The target was a bacterial protein annotated as "Pathogenicity locus", possibly a single domain of it. Its site comprised helical surfaces and adjoining loops, and the binder was an antibody Fv.

Target sequence: MIRQKEVVKDFQRIPGVGKSIAQDLWDMGFRSVSELENGNPDALYQGLCDLKGCQVDRCMLYVFRCAVYFASESSPDPELLKWWNWKD

Starting design: VH: QVQLQQSGPRLVRPSQTLSLTCAISGDSDSTYFAIWSWIRQSPSRGLEWLGRTFLRSKGKDDYAVSVKSRITVNPDTSRNQFTLQLNSVTPEDTALYYCARRSFTVFIPDGGFDYWGQGTLVTVSS VL: QSALTQPASVSGSPGQSITISCTGTSSEIGDYKFISWYQQHPDKAPKVLLYEVSKRPSGVSSRFSGSKSGNTASLTISGLQAEDQADYHCSSRARTGRYVFGGGTKLTVL

The two are predicted to dock like this:
Amino acid sequence: MIRQKEVVKDFQRIPGVGKSIAQDLWDMGFRSVSELENGNPDALYQGLCDLKGCQVDRCMLYVFRCAVYFASESSPDPELLKWWNWKD
Amino acid sequence: QVQLQQSGPRLVRPSQTLSLTCAISGDSDSTYFAIWSWIRQSPSRGLEWLGRTFLRSKGKDDYAVSVKSRITVNPDTSRNQFTLQLNSVTPEDTALYYCARRSFTVFIPDGGFDYWGQGTLVTVSS
Amino acid sequence: QSALTQPASVSGSPGQSITISCTGTSSEIGDYKFISWYQQHPDKAPKVLLYEVSKRPSGVSSRFSGSKSGNTASLTISGLQAEDQADYHCSSRARTGRYVFGGGTKLTVL
Repeated sequence: MIRQKEVVKDFQRIPGVGKSIAQDLWDMGFRSVSELENGNPDALYQGLCDLKGCQVDRCMLYVFRCAVYFASESSPDPELLKWWNWKD
Repeated sequence: QVQLQQSGPRLVRPSQTLSLTCAISGDSDSTYFAIWSWIRQSPSRGLEWLGRTFLRSKGKDDYAVSVKSRITVNPDTSRNQFTLQLNSVTPEDTALYYCARRSFTVFIPDGGFDYWGQGTLVTVSS
Repeated sequence: QSALTQPASVSGSPGQSITISCTGTSSEIGDYKFISWYQQHPDKAPKVLLYEVSKRPSGVSSRFSGSKSGNTASLTISGLQAEDQADYHCSSRARTGRYVFGGGTKLTVL
């Protein structure tokens, strides 16, 4: 709890992640952006669906694809920081 | 290593409330949230998922449709445990009750129920 | 919740392969990847054998394999051993996180 505000604010550096989704990442057990490194965007999406008890908008899968890229890439391509470019 | 230890009465009379507790130890994985469930087993119906809660997060509780009107699963974060309350029981609720953890990782969206309690055989009869 | 359909029992001899089926709807099996299998010895809690149709947790023998075709998931145990004698349960989850299990299959090793 003591660091929760700092961590939630830091999550908001992820493109497409506002205060609400940042709080959801905290509630899913994440404590740093680096924990998303090389993760599975489908696992993040399913975790959010579980947290909410419903199937969330598919755009969140695209946001999570972008989030994993953001967390994994030291020199990111600016076009790949646009979450909408991760739709299939 | 996660361990789940169950406690609660083994005989309950019809119309009363069945209450069971699942105490968790060895849970040191703070990287991932876990979903804590109650599952029961009877010879006639096999394994039956009843409901789930989140212990350390604000996830939404959910329950099987068949028991939704009678069930509550409650987290107790301070004691690192969660409980099952099943109201208005009938002999049809006689079963071996398990608590179980479903784990989630940043790599695996659903790894199944990877840790189970020892089971509590609850008999509902007069 | 609807139960998934499994055969009540199967049998095999040591060294043989056996397959246990698990049939449901398209929304339970056919269109969905979150299908798990559990092994349960007498007086013991179930133990996860496979998740996501065919993936094995660490420590589970490669003799256990899984597949899916249409609305049927299958668990195959190759090189059957005496300790494989147990009950086997399949499960599926809805996108909402609710689970349904099969009725269970008792495997006898002769």

All structures and binding outcomes described here were computed predictions, not measurements. Numbering is sequential along each chain, without an antibody scheme. Binder residues are marked VH or VL, and unmarked residues belong to the target.

## Trial 1: VH F104L and VL Y99W

VH F104L with VL Y99W sent predicted binding sharply downward. VH Phe104, in CDR-H3, had rested against Met28, Phe30, Ala43 and Gly47, whereas VL Tyr99 had no consistent contact. The variant could not be placed reliably. Losing the VH ring may have mattered, but neither substitution was tested alone.

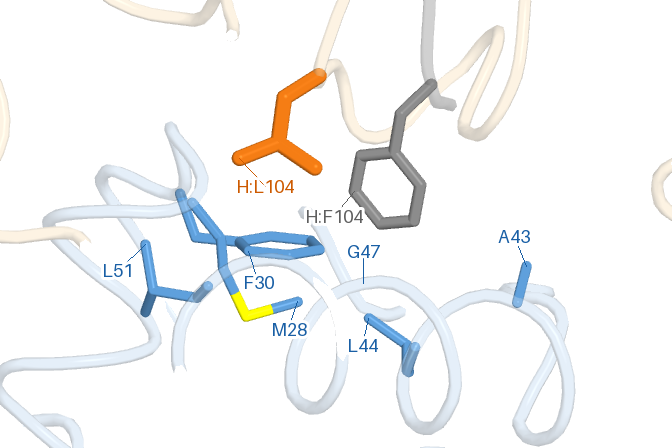
VH F104L near Met28, Phe30, Ala43 and Gly47, with the old side chain gray, the new one orange and target residues blue. In every panel, a dashed line is a polar contact in that particular model; a bond that most other predictions lack is treated as absent in the text.

## Trial 2: VH V106Y and F107S

In the VH V106Y and F107S variant, predicted recognition was far poorer than in the running best. Both CDR-H3 positions had touched Gly39 and made backbone hydrogen bonds to Asn40, and the valine also met Phe30 and Leu44. No dependable pose emerged; tyrosine may have crowded this patch, or serine covered too little.

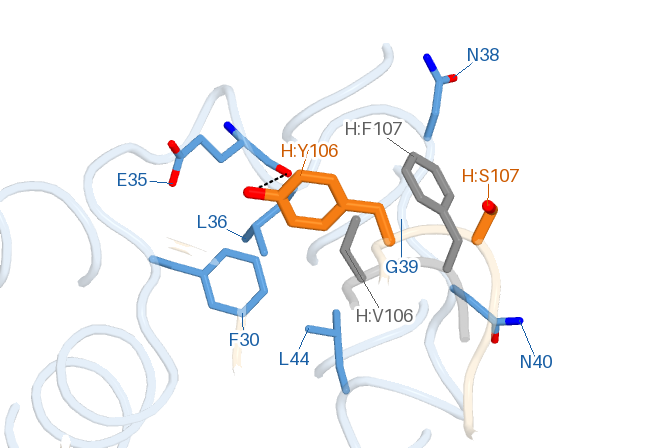
VH V106Y and F107S beside Phe30, Gly39, Asn40 and Leu44.

## Trial 3: VH G59V

Under VH G59V, modelled affinity fell steeply. This CDR-H2 glycine had only grazed Leu51, and the variant's placement was uncertain, so contacts did not explain the loss. The loop may have needed glycine's small size or backbone freedom.

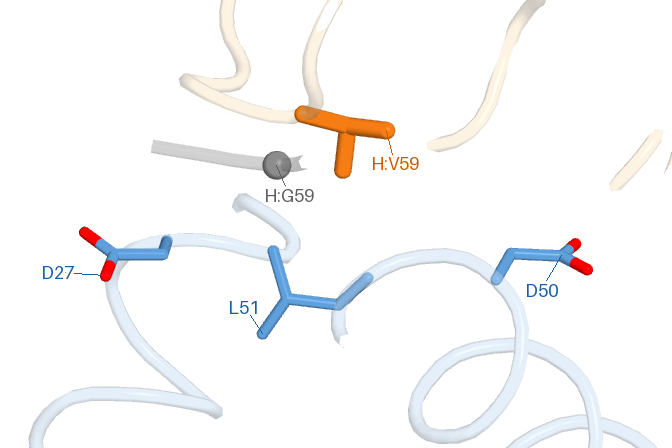
VH G59V with Asp27, Asp50 and Leu51.

## Trial 4: VH I35K

Modelling VH I35K suggested much poorer binding. The CDR-H1 isoleucine had lain against Asp50. Lysine could in principle pair with that acid, but no reliable complex resulted, perhaps because a long, charged chain did not fit there.

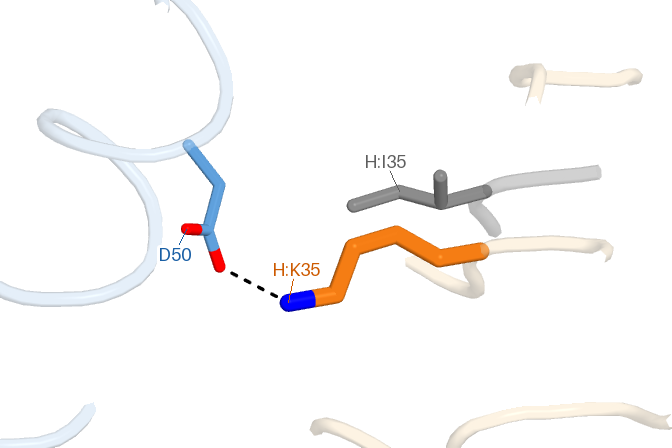
VH I35K next to Asp50.

## Trial 5: VH F107I

Per the model, binding after VH F107I moved downward from the running best. The phenylalanine had covered Gly39 while its backbone bonded to Asn40, and the new contacts were uncertain. A flat ring plausibly suited the exposed glycine backbone better than a branched chain.

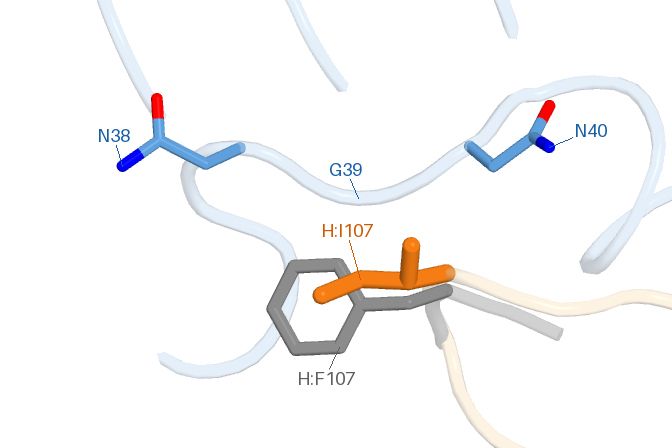
VH F107I beside Asn38, Gly39 and Asn40.

## Trial 6: VH F54N and VL R93Q

VH F54N with VL R93Q was predicted to strongly disfavor complex formation. VH Phe54 had leaned on Leu51, while VL Arg93 had touched Gln46 and formed a salt bridge with Asp50. The variant had no trustworthy pose. Lost hydrophobic surface, lost charge or both could have been responsible.

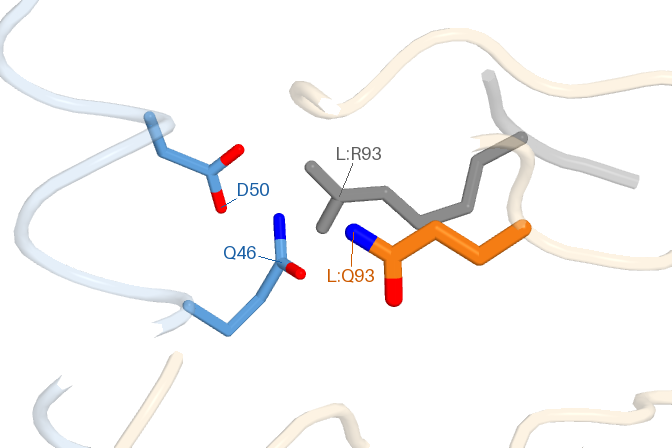
VL R93Q with Gln46 and Asp50.

## Trial 7: VL G97F

For VL G97F, the direction of predicted binding was upward. The CDR-L3 glycine had scarcely reached Asp50, whereas phenylalanine lay against Cys49, Asp50, Cys54 and Gln55. The ring apparently covered unused surface where a target helix gave way to a loop. This became the running best.

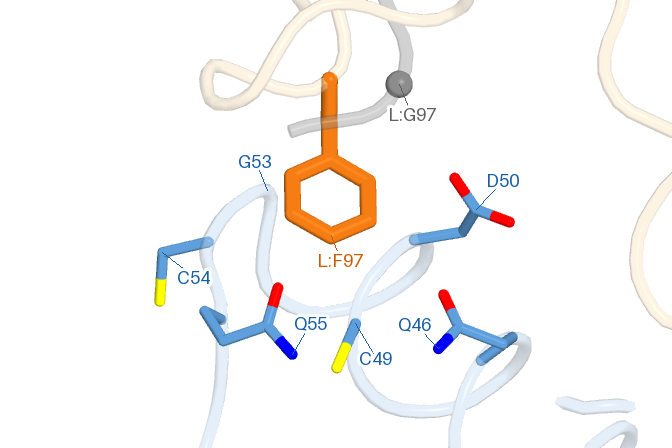
VL G97F among Cys49, Asp50, Cys54 and Gln55.

## Trial 8: VH S57N and F104Y

In the VH S57N and F104Y variant, computed recognition improved over the running best. VH Ser57 had hydrogen-bonded to the backbone of Asp27; asparagine reached that of Met28 too. VH Phe104 had contacted Met28 and Gly47; tyrosine met Gln46, Gly47 and Asp50, hydrogen-bonding to the last. Nearby, VH Tyr32 gained contact with Met28 and Phe30, and VH Phe33 with Gly47. Either new hydrogen bond may have helped, and both substitutions were carried forward.

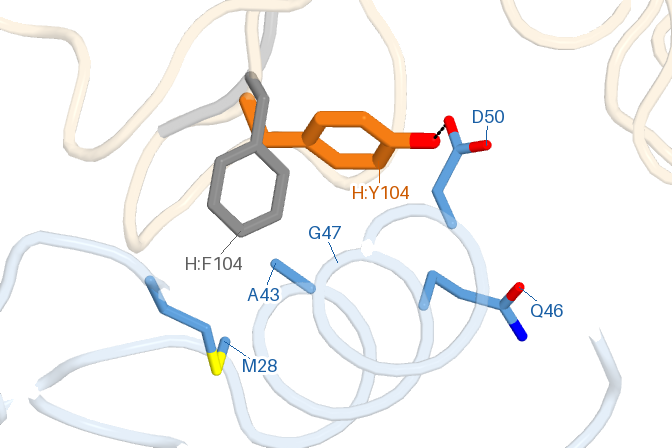
VH F104Y with Met28, Gln46, Gly47 and Asp50.

## Trial 9: VH K58A and G59Y

Under VH K58A and G59Y, expected affinity dropped far below the running best. VH Lys58 had rested on Asp27, their backbones hydrogen-bonded, while VH Gly59 brushed Leu51. The new arrangement was unresolved. As in trial 3, replacing glycine may have disturbed the loop, though losing lysine could also have contributed.

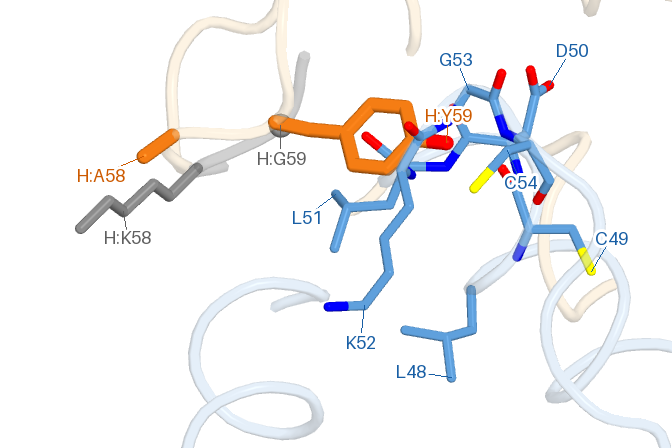
VH K58A and G59Y laid onto the earlier design's pose, near Asp50, Leu51 and Lys52.

## Trial 10: VH Y32F and VL F34L

Modelling VH Y32F with VL F34L suggested essentially unchanged binding. VH position 32 kept Phe30, traded Met28 for Gly29 and lost its hydrogen bond to the Ala43 backbone. VL Leu34 only skimmed Gln46, where phenylalanine had packed. Salt bridges from VH Arg52 and VH Arg102 to Asp50, and from VL Lys33 to Asp42, also disappeared. The contacts did not explain why this cost so little. Neither substitution was kept.

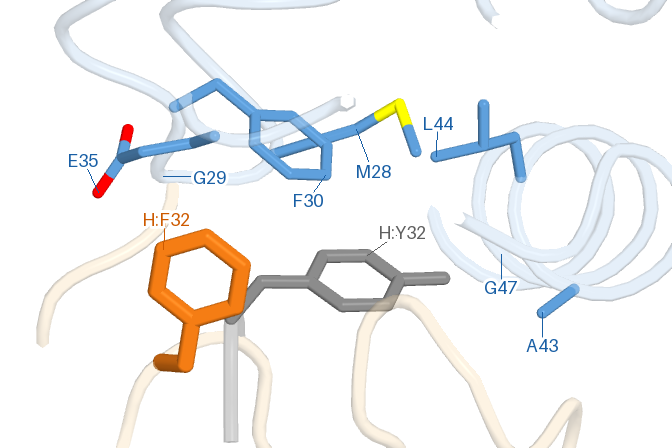
VH Y32F near Met28, Gly29, Phe30 and Ala43.

## Trial 11: VH F54E

Per the model, binding after VH F54E moved far downward, leaving no credible pose. The CDR-H2 ring had contacted Leu51. Glutamate, like asparagine earlier, was probably a poor partner for that hydrophobic residue, and Asp50 may also have repelled it.

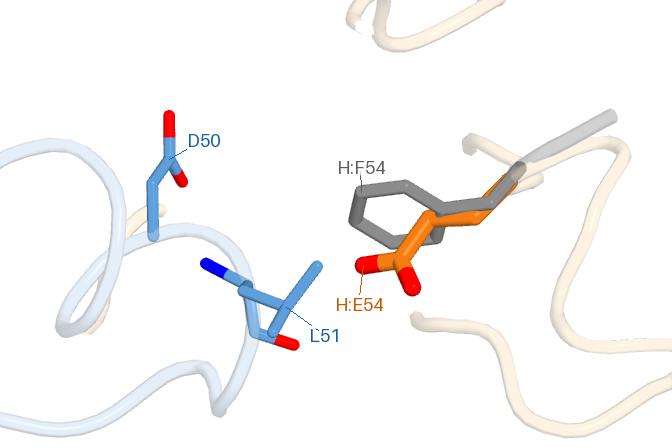
VH F54E laid onto the earlier design's pose, with Asp50 and Leu51.

## Trial 12: VL R93D

VL R93D was expected to greatly disfavor complex formation. In the running best, this CDR-L3 arginine hydrogen-bonded to Gln46 and paired with Asp50. The variant's contacts could not be established, but aspartate presumably lacked the reach and set acid against acid.

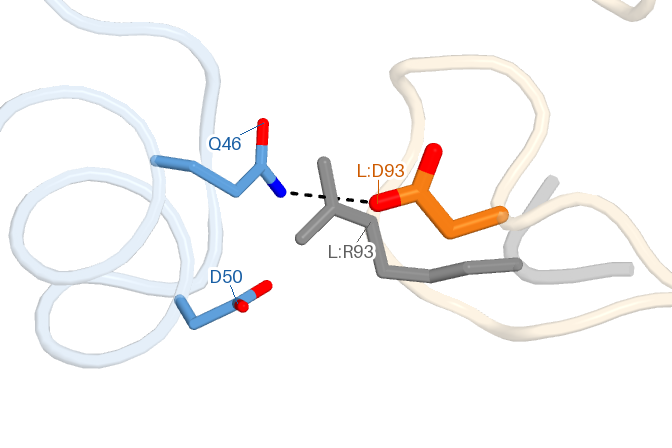
VL R93D beside Gln46 and Asp50.

## Trial 13: VH Y32F and VL Y32L

VH Y32F with VL Y32L shifted predicted binding upward. VH Phe32 retained Met28 and Phe30 but lacked tyrosine's bond to Ala43. In CDR-L1, VL Tyr32 had grazed Gln55, and leucine made no lasting contact. The backbone bond from VH Lys58 to Asp27 and the bridge from VH Arg102 to Asp50 were lost. These changes did not account for the gain, and neither substitution was isolated. Both entered the running best.

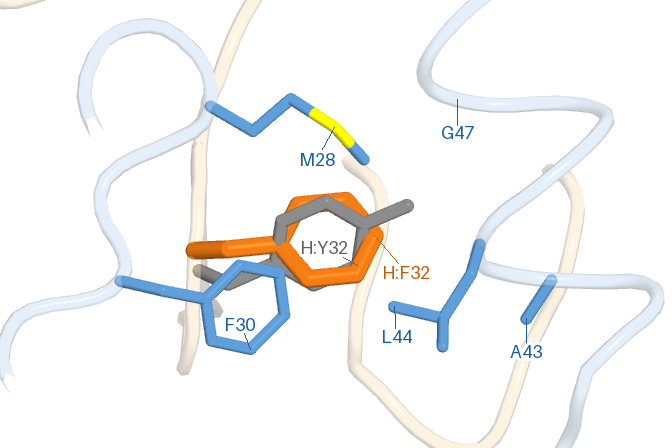
VH Y32F with Met28, Phe30, Ala43 and Leu44.

## Trial 14: VH F33A and R52S

In the VH F33A and R52S variant, predicted recognition was much poorer than in the running best. VH Phe33 had touched Met28 and Gly47, and VH Arg52 had hydrogen-bonded to the Asp50 backbone. No clear pose was found; either shortened side chain may have failed to reach its partners.

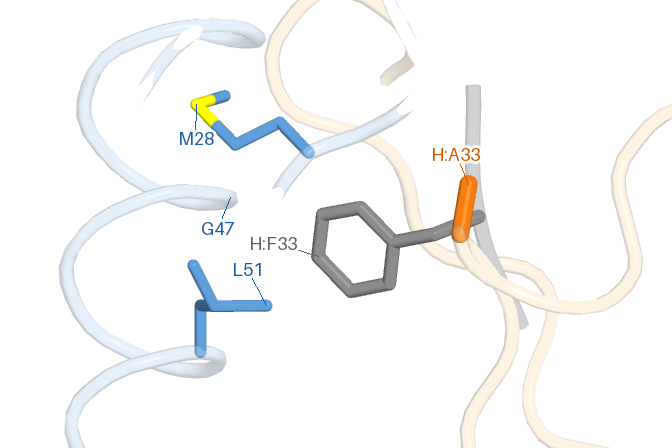
VH F33A laid onto the earlier design's pose, near Met28, Gly47 and Leu51.

## Trial 15: VH F33L

Under VH F33L, modelled affinity moved upward. This CDR-H1 position kept Gly47 and released Met28. VH Lys58 regained its backbone bond to Asp27 and VH Tyr104 its contact with Gln46, while VL Arg93 lost its salt bridge to Asp50. A smaller but still substantial hydrophobic side chain may have let neighboring loops settle. The substitution was kept.

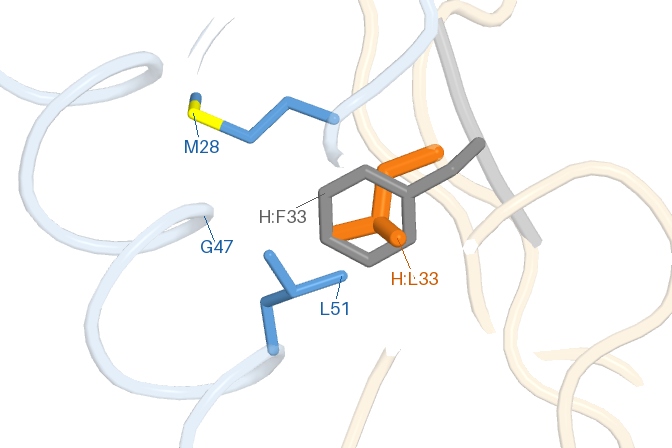
VH F33L with Met28, Gly47 and Leu51.

## The resulting design

The overall best came from trial 15 and was predicted to bind far better than the start, with a confidently modelled interface. It carried VH Y32F, F33L, S57N and F104Y, plus VL Y32L and G97F.

Final sequence: VH: QVQLQQSGPRLVRPSQTLSLTCAISGDSDSTFLAIWSWIRQSPSRGLEWLGRTFLRNKGKDDYAVSVKSRITVNPDTSRNQFTLQLNSVTPEDTALYYCARRSYTVFIPDGGFDYWGQGTLVTVSS VL: QSALTQPASVSGSPGQSITISCTGTSSEIGDLKFISWYQQHPDKAPKVLLYEVSKRPSGVSSRFSGSKSGNTASLTISGLQAEDQADYHCSSRARTFRYVFGGGTKLTVL

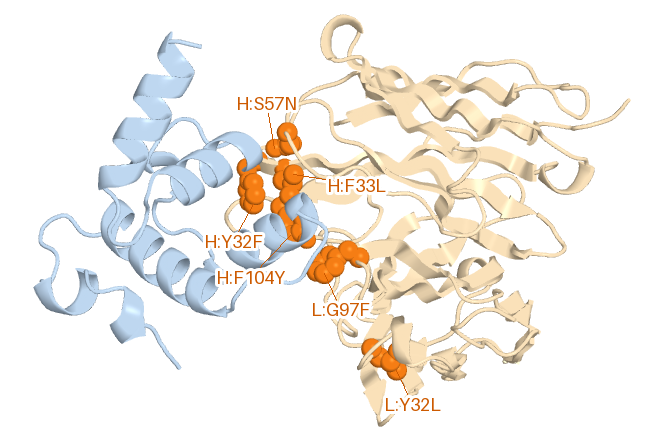
The whole complex, with the target pale blue, the binder pale orange and side chains differing from the start as orange spheres.

## What the target wanted

The predictions favored hydrophobic cover around a polar center. The cover came from VH Phe32 on Met28, Phe30 and Leu44, VH Leu33 on Gly47, VH Phe54 on Leu51, VH Phe107 on Gly39, and VL Phe97 around Cys49 and Cys54. At the center, Asp50 met VH Ile35, VH Arg52, VH Arg102 and VH Tyr104, while VL Arg93 bonded to Gln46. VH Asn57 and the backbones of VH positions 58, 60, 106 and 107 supplied further hydrogen bonds.

The predictions disfavored acids at VH 54 or VL 93, lysine at VH 35, isoleucine at VH 107 and replacement of VH Gly59. Evidence against VH Ala33, VH Ser52, VH Leu104 and VH Tyr106 came only from paired substitutions. Overall, fit appeared to matter more than keeping every salt bridge.